Side-chain changes in a minibinder against a viral cathepsin

The target is a viral cathepsin from Papilionoidea, possibly just one domain of it.

Target sequence: MATSASELKRPFYDVNDAEALFEKFVKDFNKSYKDDADREKHYQAFIKSLHTINELNSRGGSATYGINQFADYTEDEHICCCMNKRSKC

Starting minibinder: PPSREELKEIVYRAFEKYGLHDAQARMMFEASFAALYTMVREGEISIEEGARLFREGHMRMAAEFKPKEDQEKVKKIVDELIEIAKELLN

Here is the predicted structure of the unmutated complex.
């Protein structure tokens, strides 16, 4: 928890920054993708996560929402975690 | 039958009701609730099996990643969404 941005409640993740944010996310969470199509699919899912985070942060409440290890999860991956017999998705 | 957006609204209201402040959980519930409804409607699984999978999956994720107070909120959201699914599919 740094002395700076964590308490400023920055309003949202600008879509113009999405590619740079994704590159950092991939490095921070050691993501790897099968091929360019797979990477693009997860990038689009990541953008959807940014929009959801921005919506929640725009409420000005006590909670601040951020990017976590699941930010690139596609709809299929979300379903796999909670509607599939496999214990790990 | 309800649209994808109507299913998302149901999840949104459940999250508002119980105060779970987790963006990833909201997205996970939106996708999995739509899957629960669709899989049962299309006859891929029974509502009883779908409800079991939905409950087990969400409670497992909550136990691994969430504090106890949020685990209780997850349980209430799961229970309510299962009841709504039963109503929609009746």
């Amino acid at each position: 928890m740094a002395t700076s941005a964590s308490e400023l409640k920055r309003p949202f993740y600008d879509v113009n920054d999405a590619e740079a944010l994704f590159e950092k996310f991939v490095k921070d969470f050691n993501k790897s993708y099968k091929d360019d199509a797979d990477r693009e699919k997860h990038y689009q899912a990541f953008i959807k996560s940014l929009h959801t985070i921005n919506e929640l942060n725009s409420r000005g409440g006590s909670a601040t929402y951020g990017i976590n290890q699941f930010a690139d999860y596609t709809e299929d991956e979300h379903i796999c975690c909670c509607m599939n017999k496999r214990s790990k998705c | 039958p309800p649209s994808r957006e109507e299913l998302k609204e149901i999840v949104y209201r459940a999250f508002e009701k119980y105060g779970l402040h987790d963006a990833q959980a909201r997205m996970m519930f939106e996708a999995s609730f739509a899957a629960l409804y669709t899989m049962v409607r299309e006859g891929e699984i029974s509502i009883e099996e779908g409800a079991r999978l939905f409950r087990e999956g969400h409670m497992r994720m909550a136990a691994e990643f969430k504090p106890k107070e949020d685990q209780e909120k997850v349980k209430k959201i799961v229970d309510e969404l299962i009841e709504i699914a039963k109503e929609l599919l009746n």

All structures here are models of the target–binder complex, and the binding outcomes are predicted from them, not measured.

The first round changes Tyr12→Arg in the binder's first helix, and the modelled interaction gets stronger. Tyr12 hydrogen-bonds to and rests against target Arg59, whereas Arg12 has no steady partner. Binder Glu16 now forms a salt bridge with Arg59, so the benefit may be indirect, with the tyrosine making way for an acid. This becomes the current lead.

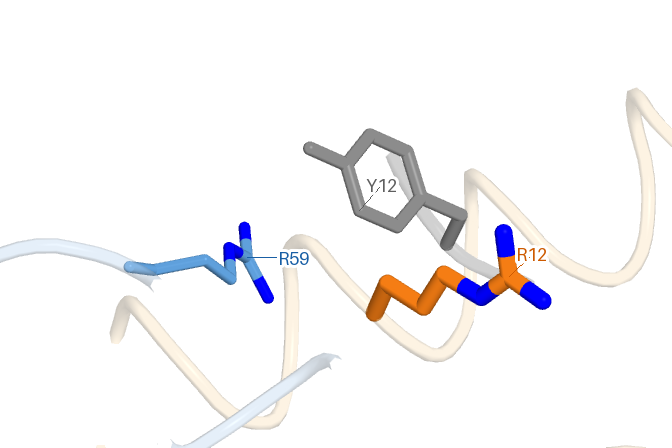
Tyr12→Arg near target Arg59, with the old side chain gray, the new one orange and the target's residues blue. Only one of the repeated predictions is pictured each time, with dashes for its possible hydrogen bonds; the text follows the consensus of the predictions, so the two can differ.

Next come His21→Phe, Ala31→Tyr and Ile45→Met, which together rank worse. In the binder's loop, Phe21 still touches target Ala63 and Tyr65 but cannot make histidine's hydrogen bond to Tyr65. Tyr31 adds contact with target Glu75 and His78, while position 45 remains marginal. No single change can be blamed, and all three are dropped.

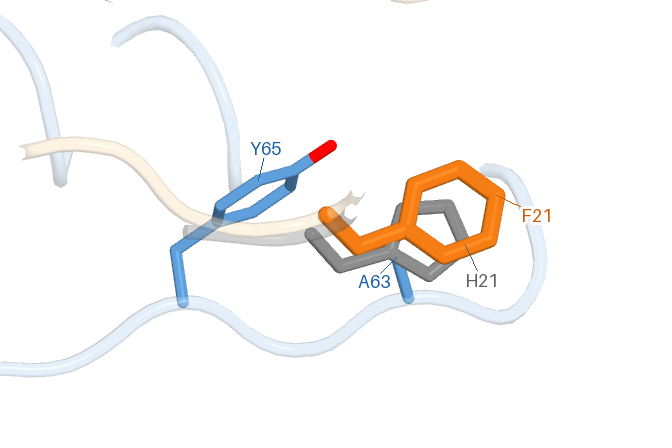
His21→Phe with target Ala63 and Tyr65.

With Met28→Phe, in the second helix, the design is expected to be a weaker binder. Methionine lies against target His78, Cys81 and Cys82. The ring reaches target Phe70 and Tyr73 but gives up Cys82, which suggests a flexible chain fits this hollow better. Met28 stays.

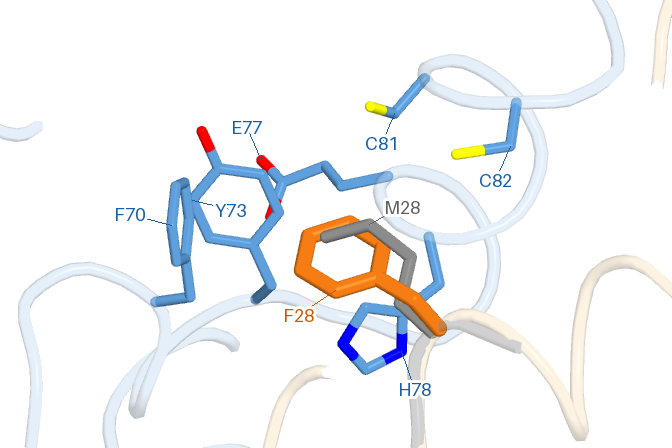
Met28→Phe among target Phe70, Tyr73, His78, Cys81 and Cys82.

Round four combines Pro1→Ser, Met61→Val and Phe65→Asn, and the result ranks better. Position 1 has no lasting target contact either way. In the third helix, Val61 keeps methionine's contacts with target Phe70 and Cys81, while Asn65 stays against Phe70 and adds a hydrogen bond to target Gln69. That bond is a plausible contributor, though its effect is not isolated. All three enter the current lead.

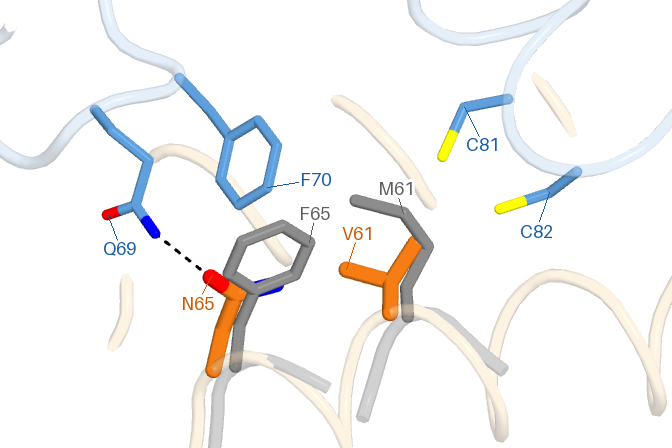
Met61→Val and Phe65→Asn beside target Gln69, Phe70, Cys81 and Cys82.

Pro67→Ser leaves the ranking about where it is. Neither side chain at this binder loop position engages the target steadily, so the current lead keeps its proline.

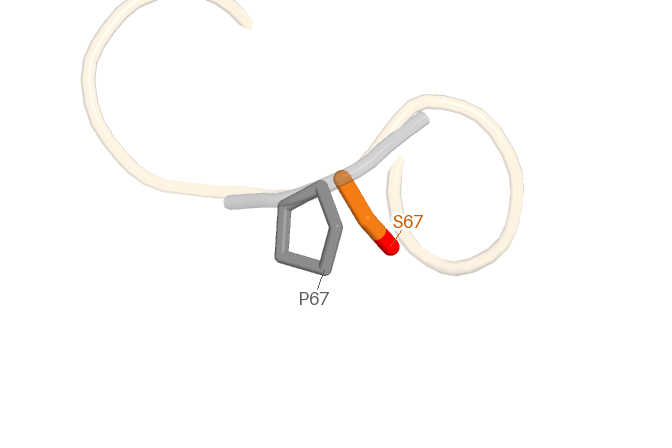
Pro67→Ser, with no target residue close enough to draw.

Making Met28→Gln, Ser32→Tyr and Asn65→Gln together gives a design that ranks far worse. The model cannot place this binder reliably, so its contacts are unknown. A polar amide replaces the methionine lying against target Phe70, His78, Cys81 and Cys82, a small serine becomes bulky, and the partner of target Gln69 lengthens. Any of these might hurt, and none is kept.

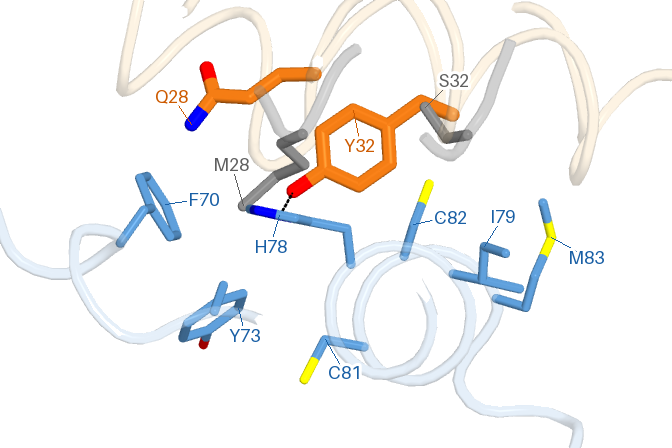
Met28→Gln and Ser32→Tyr with target Phe70, His78, Ile79, Cys81, Cys82 and Met83.

After His58→Arg, the modelled interaction gets much weaker. In the current lead, His58 on the third helix leans against target Cys82. Arginine yields no dependable binding arrangement, so I can only infer that a long, charged chain suits this spot poorly. The histidine remains.

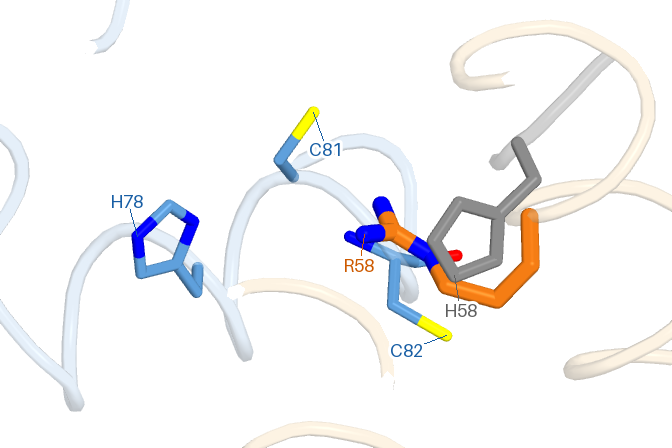
His58→Arg near target His78, Cys81 and Cys82.

Ala23→Gln is expected to make a far weaker binder. Ala23, on the second helix, sits against target Ile53 and Tyr65. The variant's placement is too uncertain to read contacts from, but a larger, polar side chain probably lacks room against that nonpolar surface. Alanine is retained.

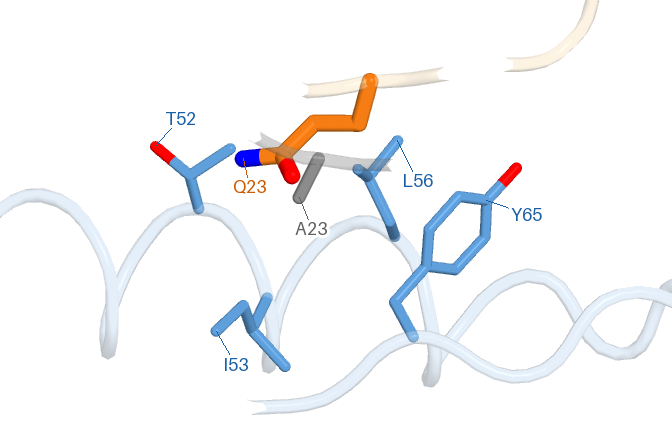
Ala23→Gln among target Thr52, Ile53, Leu56 and Tyr65.

Round nine takes Ser32→Tyr alone, and it ranks far worse. The serine only grazes the target, while tyrosine presses against its Ile79, Cys82 and Met83. Some other contacts appear too, but binder Leu36 and Phe54 lose target Met83, and binder Met27 loses target His78. The ring seems to disturb the surrounding fit, which could also account for some of round six's drop. Ser32 stays.

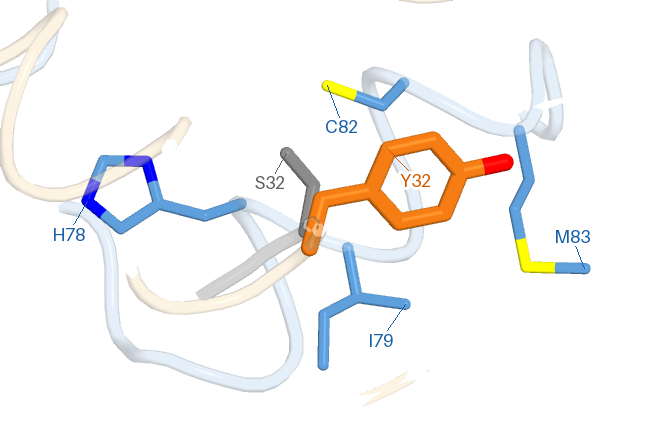
Ser32→Tyr with target His78, Ile79, Cys82 and Met83.

With Gln24→Phe, Leu36→Trp and Val61→Leu, the modelled interaction weakens sharply. Phe24 gives up glutamine's hydrogen bonds to target Asn68 and the Gly66 backbone while reaching target Ser49, Ile53 and Ile67. Trp36 and Leu61 keep their predecessors' partners. Binder Lys8 gains a salt bridge to target Glu75, but binder Glu16 loses its bridge to target Arg59. The combined bulk may be too much, although the culprit is unclear. The set is discarded.

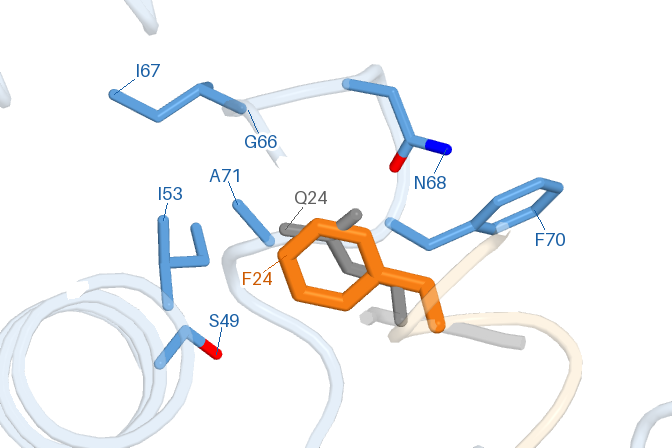
Gln24→Phe among target Ser49, Ile53, Gly66, Ile67, Asn68, Phe70 and Ala71.

For Leu36→Gly, predicted binding is essentially unchanged. Removing this second-helix side chain nearly abolishes its contact with target Met83, while binder Ser32 settles against target Cys82. The leucine's contact appears dispensable, but with nothing gained, the current lead keeps it.

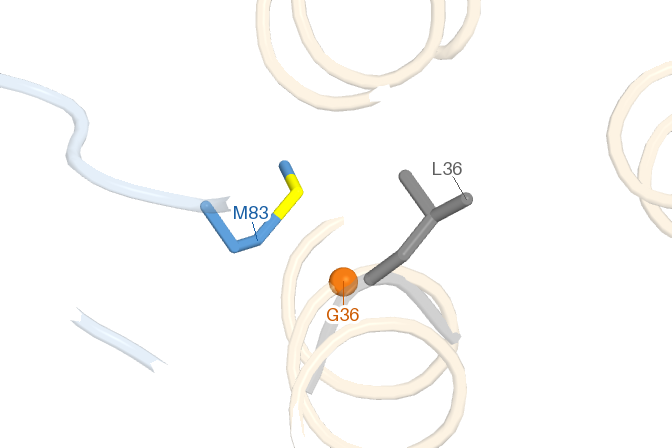
Leu36→Gly beside target Met83.

Val61→Glu ranks far worse. Valine touches target Phe70 and Cys81, whereas glutamate leaves Phe70 and lies against Cys81 and Cys82. Binder Asp22 also loses a hydrogen bond to target Asn68. An acid with no positive partner is probably costly on this nonpolar patch, so valine remains.

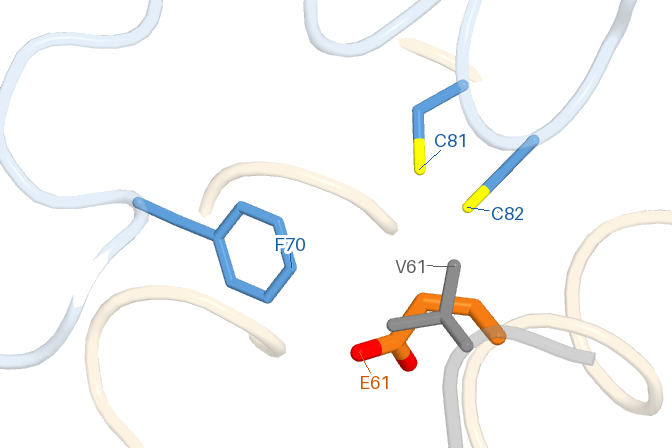
Val61→Glu near target Phe70, Cys81 and Cys82.

Round thirteen makes Gln24→Leu, and the design is expected to be a stronger binder. Leucine trades glutamine's hydrogen bonds to target Gly66 and Asn68 for a place among target Ser49, Ile53, Ile67 and Ala71. Binder Ala23 gains contact with target Thr52 and Leu56, and binder Asp22 replaces His21 against target Tyr65. Hydrogen bonds from His21 and Asp22 disappear as well, so nonpolar burial seems to outweigh several polar links. Phenylalanine reaches the same pocket in round ten, but its size or its companion changes may mask any benefit. Leu24 joins the current lead.

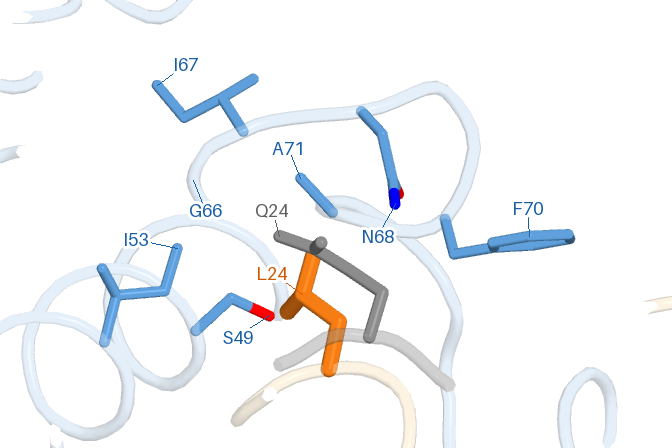
Gln24→Leu among target Ser49, Ile53, Gly66, Ile67, Asn68, Phe70 and Ala71.

The change Asp22→Leu makes the modelled interaction much weaker. Both versions of this binder loop residue touch target Tyr65, but binder Asp70 loses its hydrogen bond to that tyrosine. This hardly explains so large a drop. Aspartate often caps the start of a helix, and it may do so here. It stays.

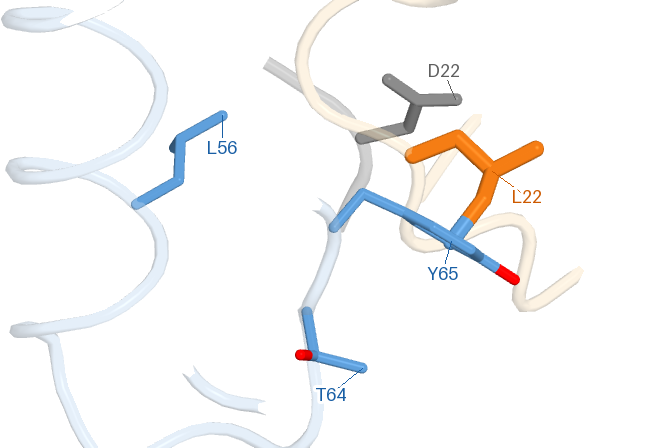
Asp22→Leu with target Leu56, Thr64 and Tyr65.

With Met27→Glu in the second helix, the design ranks far worse. Methionine stretches along target Lys48, Ser49 and Thr52, while glutamate only hydrogen-bonds to Thr52 and forms no salt bridge with the lysine. The bridge from binder Glu16 to target Arg59 also goes. One hydrogen bond apparently cannot replace methionine's broad contact, and the change is dropped.

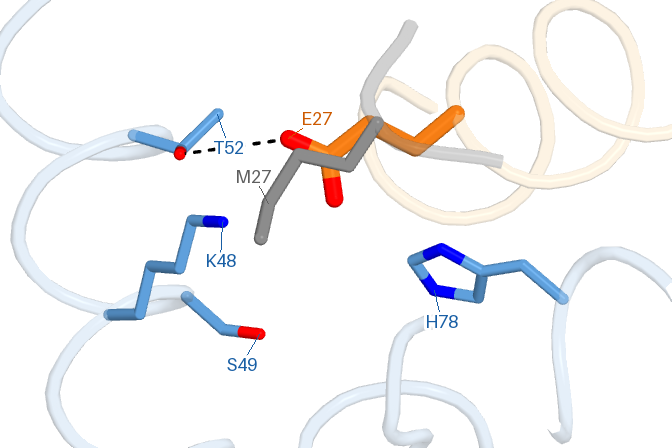
Met27→Glu beside target Lys48, Ser49, Thr52 and His78.

Together, Ala23→Val, Leu24→Lys and Ser32→Glu are expected to give a far weaker binder. No trustworthy complex emerges. Valine adds bulk where alanine meets target Thr52, Ile53 and Leu56, lysine brings charge to leucine's pocket, and glutamate brings charge near target Ile79 and Met83. Each is a plausible problem, but they cannot be separated, and none is carried forward.

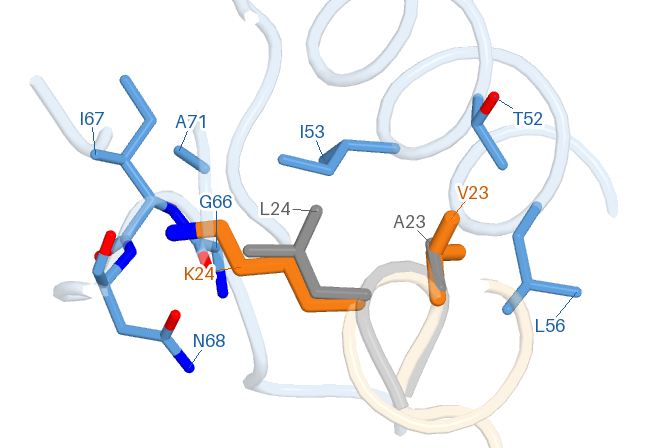
Leu24→Lys and Ala23→Val laid onto the current lead's pose, with target Thr52, Ile53, Leu56, Ile67 and Ala71.

The best design overall is the one from round thirteen, carrying Pro1→Ser, Tyr12→Arg, Gln24→Leu, Met61→Val and Phe65→Asn. It ranks far better than the start, and its interface is predicted with confidence.

Final minibinder: SPSREELKEIVRRAFEKYGLHDALARMMFEASFAALYTMVREGEISIEEGARLFREGHMRVAAENKPKEDQEKVKKIVDELIEIAKELLN

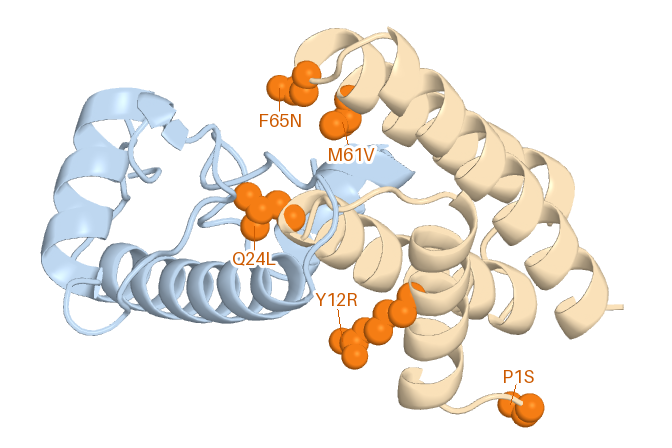
The whole final complex, with the target pale blue, the binder pale orange and side chains that differ from the start as orange spheres.

For this target, the predictions favor a closely fitted, mostly nonpolar face on the binder's second helix. That means a small Ala23 against target Thr52, Ile53 and Leu56, an aliphatic Leu24 between target Ile53 and Ile67, and flexible methionines at 27 and 28, the first along target Lys48, Ser49 and Thr52 and the second against Phe70, His78, Cys81 and Cys82. A small residue is preferred at binder position 32. On the third helix, the models favor His58 at target Cys82 and a nonpolar residue at 61 beside target Phe70.

Around that core, the best model keeps binder Asp22 beside target Tyr65 and pairs binder Glu16 with target Arg59, Arg4 with target Glu75, and Asn65 with target Gln69, although those pairs are not tested singly. Binder positions 36 and 67 tolerate glycine and serine, respectively. The predictions argue against acids at 27 or 61, arginine at 58, leucine at 22, glutamine at 23, and aromatic rings at 28 or 32, even where a larger side chain touches more of the target.